Client: The target is a nucleotidyltransferase domain protein from Methanoregulaceae: MVKREVLKIVNFLEDRLKEHGLHNARLIVFGSHATGQAHKGSDIDIAIVSDEFEGKDIFERAKMTQDAEILTVRTYRVPLDIVTLSTREYREGKSAIVEYVKEGAVIPSRSPPRSSPSSI

The starting design is a 67-residue minibinder: MEEELREYIRLLVGPSMARQAGSFSPSEREKLYDLLEERARRLYGDEKAERVAELNRRFRERERARQ

The two are predicted to dock like this:
């Protein structure tokens, strides 16, 4: 169970991501903050899962997310460790990091998901 | 040398990037160095970014010496 303070930070991050052009993302807290074993000073481990990362390397993805990350770190003075995954990588990946993320806590979005023309 | 680079990445970007960096190609390392300098500038300002640029040059020189 993720603490209320962490939820507040993650919700802030989600809003900043949308403001900086990443409109459709699922955020997942993993690691010690997801297991309840976090101590003072622990990084918040956050996976950002989005179709918008498809076809982009990790450096392009870092550029897509870093403005939001930096604003969040400045606002809350808390270290973040950001992992970026496409939806396909999250669903189908077998790496150790994907396994950790799958064990994490999916953070409910405060904003509606993207509108999709294919859903009618 | 590798440990020094990994710690540096961990401090500027985070542990997850540091763990991946051991597998980067030379072209990925160049992208990494650019990212590190940009992160230093955005987080800590121009003076820190200039120090990071200097450290990146040292790592590049060490990489060339291994070729």
């Amino acid at each position: 169970m993720v603490k209320r303070e962490v939820l507040k930070i993650v919700n802030f991050l989600e809003d900043r991501l949308k403001e900086h052009g990443l409109h459709n993302a699922r955020l997942i807290v993993f690691g010690s903050h997801a297991t309840g074993q976090a101590h003072k000073g622990s990084d918040i481990d956050i996976a950002i899962v989005s179709d918008e990362f498809e076809g982009k390397d990790i450096f392009e993805r870092a550029k897509m997310t870093q403005d939001a990350e930096i604003l969040t770190v400045r606002t809350y003075r808390v270290p973040l460790d950001i992992v970026t995954l496409s939806t396909r990588e999250y669903r189908e990946g077998k790496s150790a990091i994907v396994e950790y993320v799958k064990e994490g806590a999916v953070i409910p979005s405060r904003s509606p998901p993207r509108s999709s023309p294919s859903s009618i | 040398m590798e440990e020094e680079l990994r710690e540096y990445i961990r401090l500027l970007v985070g542990p997850s990037m540091a763990r991946q960096a051991g597998s980067f190609s030379p072209s990925e390392r160049e992208k990494l160095y650019d990212l590190l300098e940009e992160r230093a500038r955005r987080l800590y300002g121009d003076e820190k970014a200039e120090r990071v640029a200097e450290l990146n040059r040292r790592f590049r020189e060490r990489e060339r010496a291994r070729q």

How does it sit?

Consultant: All structures here are computed, and every verdict on binding comes from a predicted rating of the interface, with nothing measured. The binder's third helix runs along the target, placing Leu35 on Ala62, Arg39 against Glu69, and Arg42 and Leu43 on Ile70. Binder Phe24, Glu28, Lys31 and Leu32 gather around target Phe59, while Pro15 and Ser16 in the second helix meet target Asp81 on a strand.

Client: What does Lys31Trp + Leu43Asp do? Lys31 forms a salt bridge with target Asp57, and Leu43 rests on Ile70.

Consultant: It ranks far lower than the start, with no reliable placement on the target. Losing a charge pair and putting a carboxylate against a hydrophobic residue could both hurt.

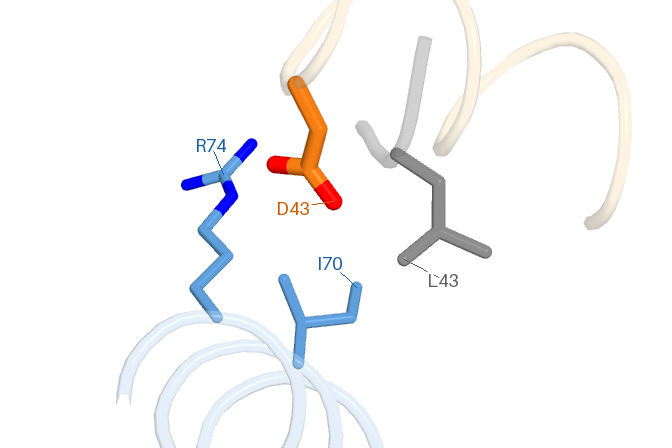
Leu43Asp overlaid on the earlier pose near target Ile70 and Arg74, with the old side chain gray, the new one orange and target residues blue. Throughout, dashed lines are the polar contacts of just the one model drawn; only those that persist from model to model count as bonds in the text.

Client: And Ser16Lys + Arg42Glu? Ser16 hydrogen-bonds to target Asp81, while Arg42 pairs with Asp67 and contacts Ile70 and Arg74.

Consultant: Computed binding goes down, so the start remains the working design. The binder shifts: Lys16 meets target Glu69, Ile82 and Thr84, and Glu42 has no lasting partner. Lysine may fit poorly beside Asp81, and Asp67 may repel glutamate.

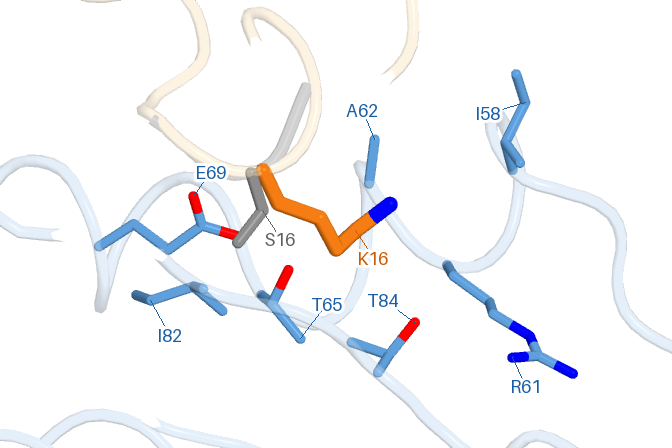
Ser16Lys near target Glu69, Ile82 and Thr84, with the old binder overlaid on the new pose.

Client: What about Ser27Glu + Asn56Arg, in the third and fourth helices? Neither original residue consistently touches the target.

Consultant: This mutant ranks higher and becomes the working design. The new residues make no steady contact either, but binder Arg39 gains a hydrogen bond to the backbone of target Ala62, and Leu43 reaches Val73. Binder Met17 and Leu32 loosen their packing. The benefit seems indirect and could come from either substitution.

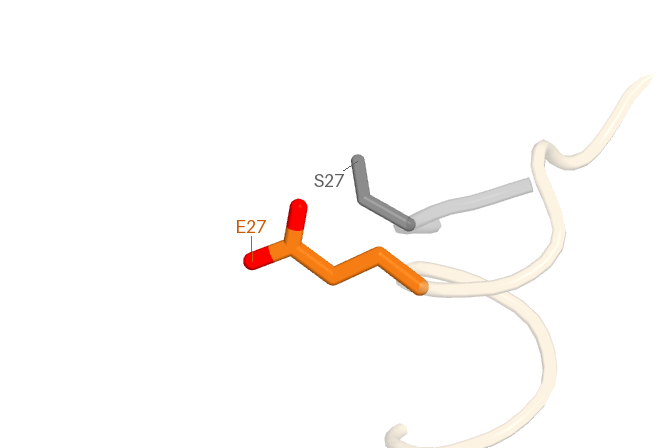
Ser27Glu, with no target residue near enough to show.

Client: Gln20, in the second helix, only grazes target Ile58. How does Gln20Leu fare?

Consultant: It ranks about level and is not carried forward. Leucine also just grazes Ile58, although binder Met17 regains its packing there. Position 20 is probably too peripheral for added hydrophobicity to matter.

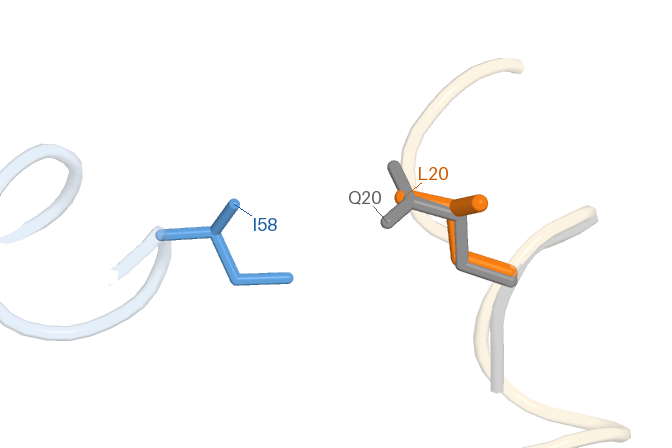
Gln20Leu beside target Ile58.

Client: And Pro15Met + Arg42Tyr? Pro15 lies against target Asp43 and Asp81, and Arg42 against Asp67 and Ile70.

Consultant: The modelled interaction gets much weaker, and no dependable pose emerges. Proline's ring may shape the second helix, or tyrosine may be too bulky at 42; the pair leaves this unresolved.

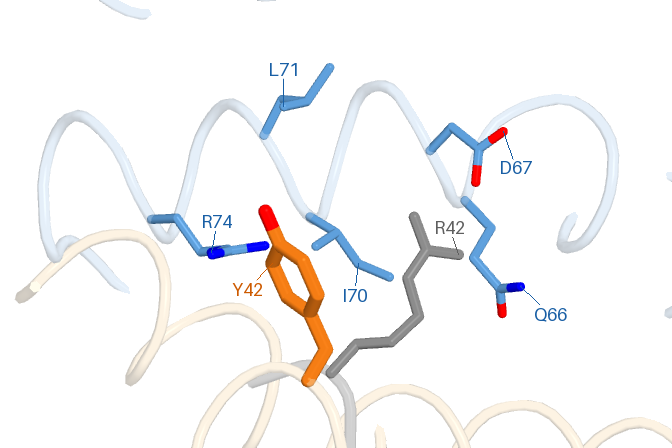
Arg42Tyr overlaid on the earlier pose near target Asp67, Ile70 and Arg74.

Client: What of Pro15Tyr + Glu28Tyr? That replaces the same proline and a glutamate lying on target Phe59.

Consultant: It is far inferior by the score, and its placement is uncertain. Both mutants lacking Pro15 fare badly, which suggests that its compact, rigid ring matters, though each carries another substitution.

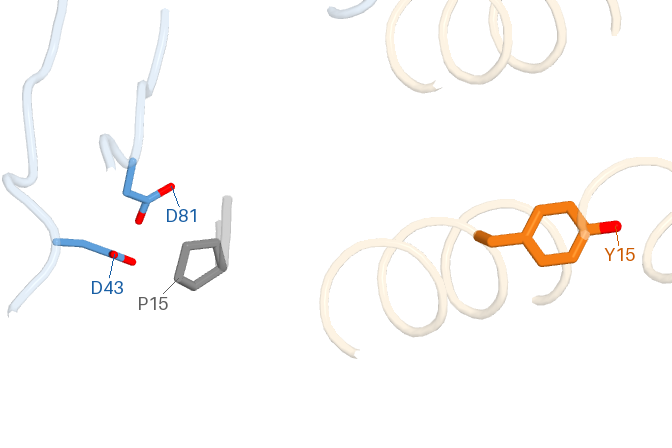
Pro15Tyr overlaid on the earlier pose beside target Asp43 and Asp81.

Client: Arg39 hydrogen-bonds to target Ala62 and Gln66 and pairs with Glu69. What happens with Arg39Phe?

Consultant: Computed binding goes down sharply. Phenylalanine keeps only packing against Gln66, and binder Ser16 loses its backbone hydrogen bond to Asp81. The likely cause is that the ring supplies neither arginine's charge nor its hydrogen-bond donors.

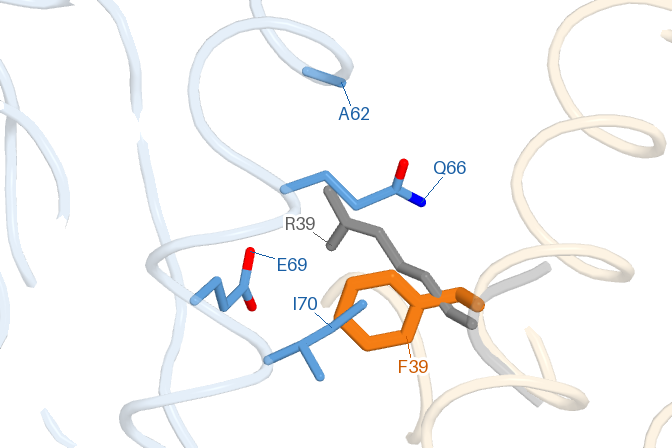
Arg39Phe among target Ala62, Gln66, Glu69 and Ile70.

Client: How about the loop substitutions Gly14Pro + Phe24Leu? Gly14 skims target Leu80 and Asp81, and Phe24 covers Ile58 and Phe59.

Consultant: The mutant ranks much lower, without a trustworthy pose. Proline may forbid a backbone turn that glycine allows, and leucine may cover the hydrophobic patch less fully than an aromatic ring.

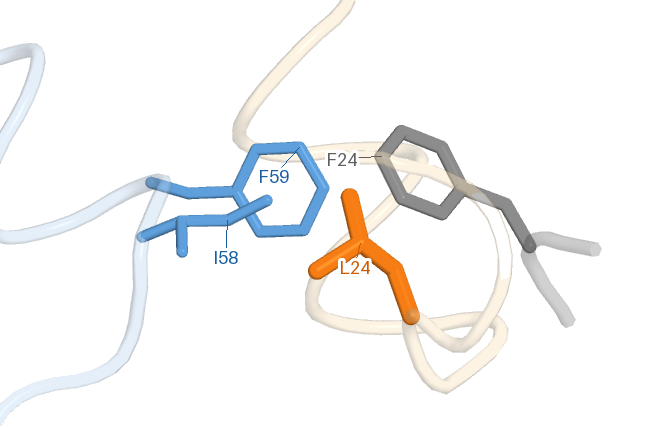
Phe24Leu overlaid on the earlier pose at target Ile58 and Phe59.

Client: Leu32 now only brushes target Phe59. What does Leu32Gly give?

Consultant: A far weaker modelled interaction. Glycine still brushes Phe59, but binder Arg39 loses its hydrogen bonds to Ala62 and Gln66. Because glycine favors helices poorly, it may loosen the helix that positions Arg39.

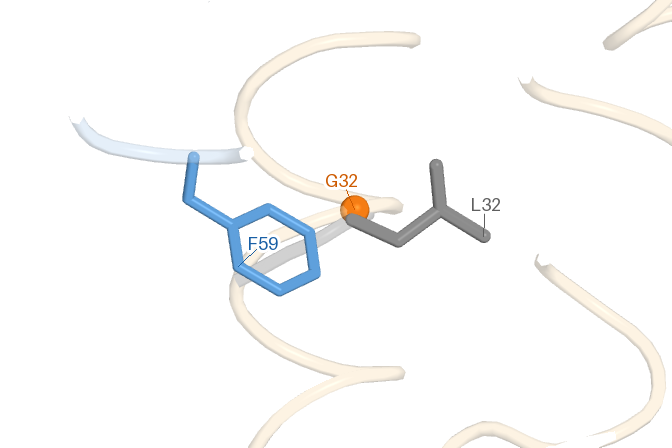
Leu32Gly next to target Phe59.

Client: And Met17Glu + Arg39Lys? Met17 lightly touches target Ile58, while Arg39 links Ala62, Gln66 and Glu69.

Consultant: By the score it is greatly inferior, and no convincing pose appears. Lysine keeps the charge but lacks arginine's branched tip, which can bond to several partners at once. Glutamate beside hydrophobic Ile58 could also be responsible.

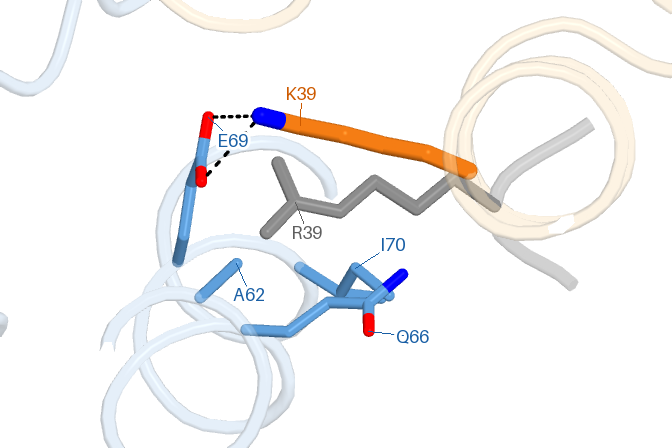
Arg39Lys with target Ala62, Gln66, Glu69 and Ile70.

Client: What about Arg39Gln + Leu43Met? Besides that arginine, it replaces a leucine nestled against target Ile70, Val73 and Arg74.

Consultant: It ranks far below the working design. Gln39 keeps only a hydrogen bond to Gln66, Met43 scarcely reaches Ile70, and binder Ser16 loses its bonds to Asp81. A neutral amide cannot replace the salt bridge, and flexible methionine may fit less snugly.

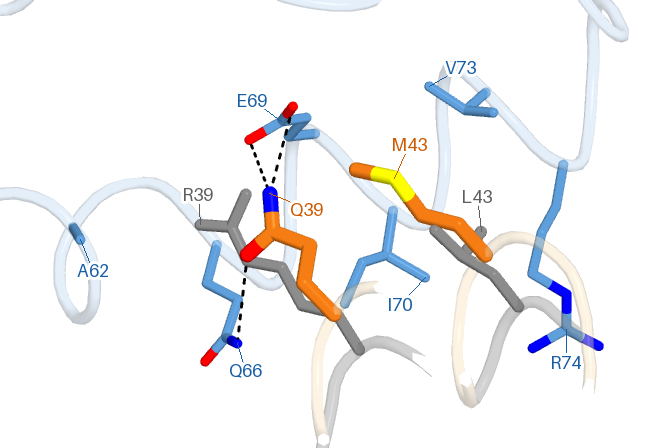
Arg39Gln + Leu43Met facing target Gln66, Glu69, Ile70 and Val73.

Client: Ser16 bonds to target Asp81, and Glu28 leans on Phe59. How does Ser16His + Glu28Val compare?

Consultant: Computed binding drops a long way. His16 lies against target Ile97 instead of bonding to Asp81. Val28 still meets Phe59, but binder Phe24 loses that contact. The lost serine bonds are a plausible cause, though valine may contribute.

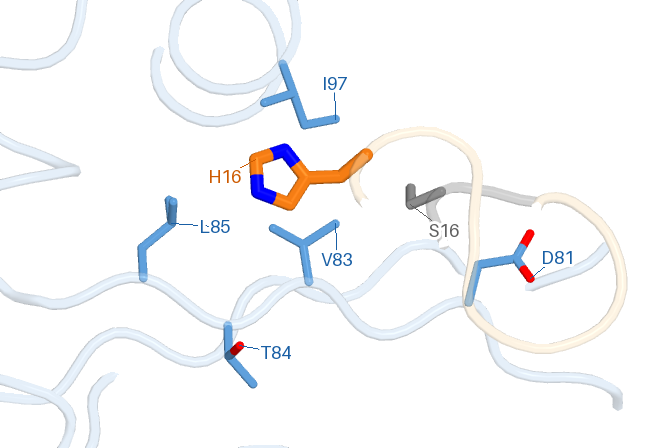
Ser16His near target Asp81, Val83 and Ile97.

Client: And Leu35Gln? That leucine sits against target Phe59 and Ala62.

Consultant: The modelled interaction weakens greatly, leaving no reliable pose. A polar amide probably pays a price for leaving water to sit on this nonpolar surface.

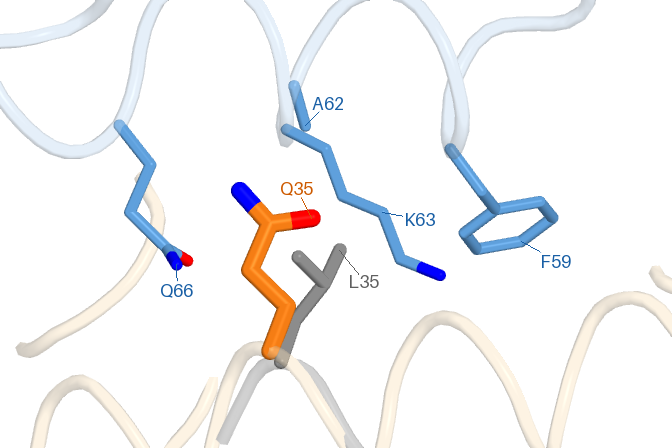
Leu35Gln overlaid on the earlier pose near target Phe59, Ala62, Lys63 and Gln66.

Client: What does Arg39Asp do, given arginine's bonds to target Ala62, Gln66 and Glu69?

Consultant: It ranks much lower. The binder shifts, with Asp39 bonding only to Gln66 and binder Arg19 pairing with target Asp81. Aspartate is short and shares Glu69's charge, so like the other replacements it probably cannot rebuild arginine's network.

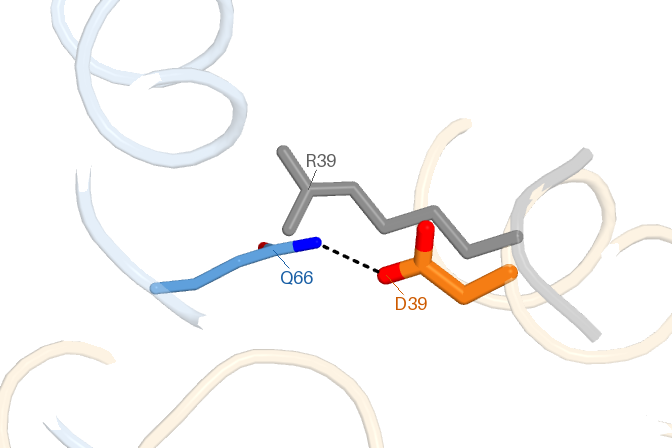
Arg39Asp beside target Gln66, with the old binder overlaid on the new pose.

Client: Arg29, in the third helix, has no regular target partner. What about Arg29Lys?

Consultant: Computed binding goes up, making this the working design. Lys29 has no regular partner either, but binder Met17 and Leu32 settle back onto target Ile58 and Phe59. That packing may help, though the contacts do not explain how lysine brings it about.

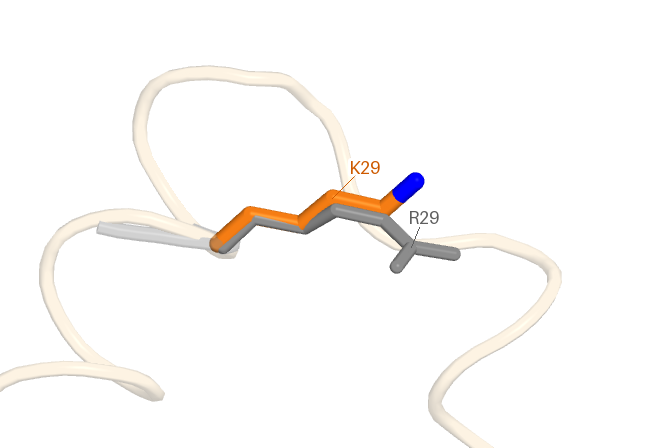
Arg29Lys, with no target residue within drawing range.

Client: And Arg42Leu? Arg42 pairs with target Asp67, lies on Ile70 and has a backbone hydrogen bond to Arg74.

Consultant: The ranking is essentially unchanged, so arginine stays. Leucine keeps the Ile70 and Arg74 contacts, and binder Glu38 gains a salt bridge to target Lys63. The Asp67 pairing thus appears dispensable, or the new bridge compensates.

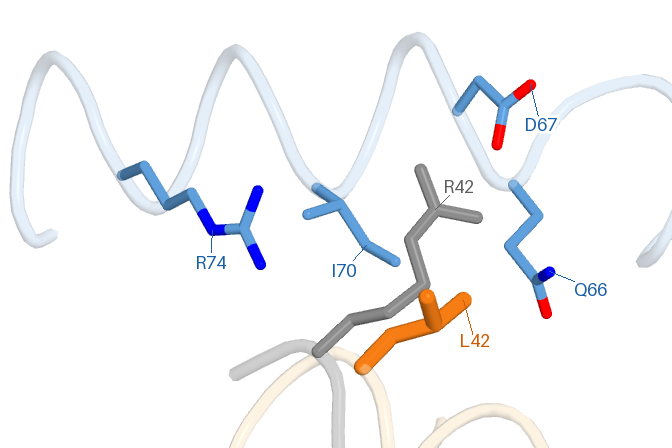
Arg42Leu among target Gln66, Asp67, Ile70 and Arg74.

Client: Which design is best overall?

Consultant: The one carrying Ser27Glu + Arg29Lys + Asn56Arg, which ranks far higher than the start and has a confidently predicted interface: MEEELREYIRLLVGPSMARQAGSFSPEEKEKLYDLLEERARRLYGDEKAERVAELRRRFRERERARQ

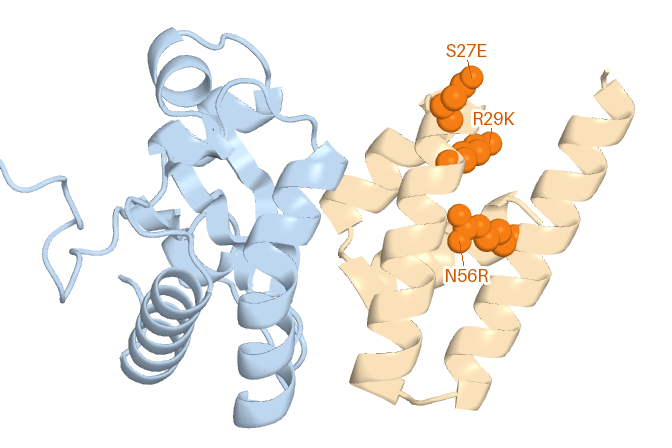
The final complex, with the target pale blue, the binder pale orange and the side chains of Glu27, Lys29 and Arg56 as orange spheres.

Client: So what does this target want from a binder?

Consultant: The predictions favor arginine at 39 to link target Ala62, Gln66 and Glu69, hydrophobic leucine at 35 against Ala62, and leucine over glycine at 32. Single substitutions support those choices. Paired ones suggest, less firmly, keeping Gly14, rigid Pro15 and small, hydrogen-bonding Ser16 by target Asp81, aromatic Phe24 over Ile58 and Phe59, positive Lys31 by Asp57, and nonpolar Leu43 on Ile70 and Val73. Position 42 accepts arginine or leucine, and position 20 glutamine or leucine.

They disfavor polar groups in place of the contacting leucines, glycine within the third helix, and acidic residues facing target Asp67 or Glu69. The predicted gains come from substitutions outside direct contact that leave the interface residues in place.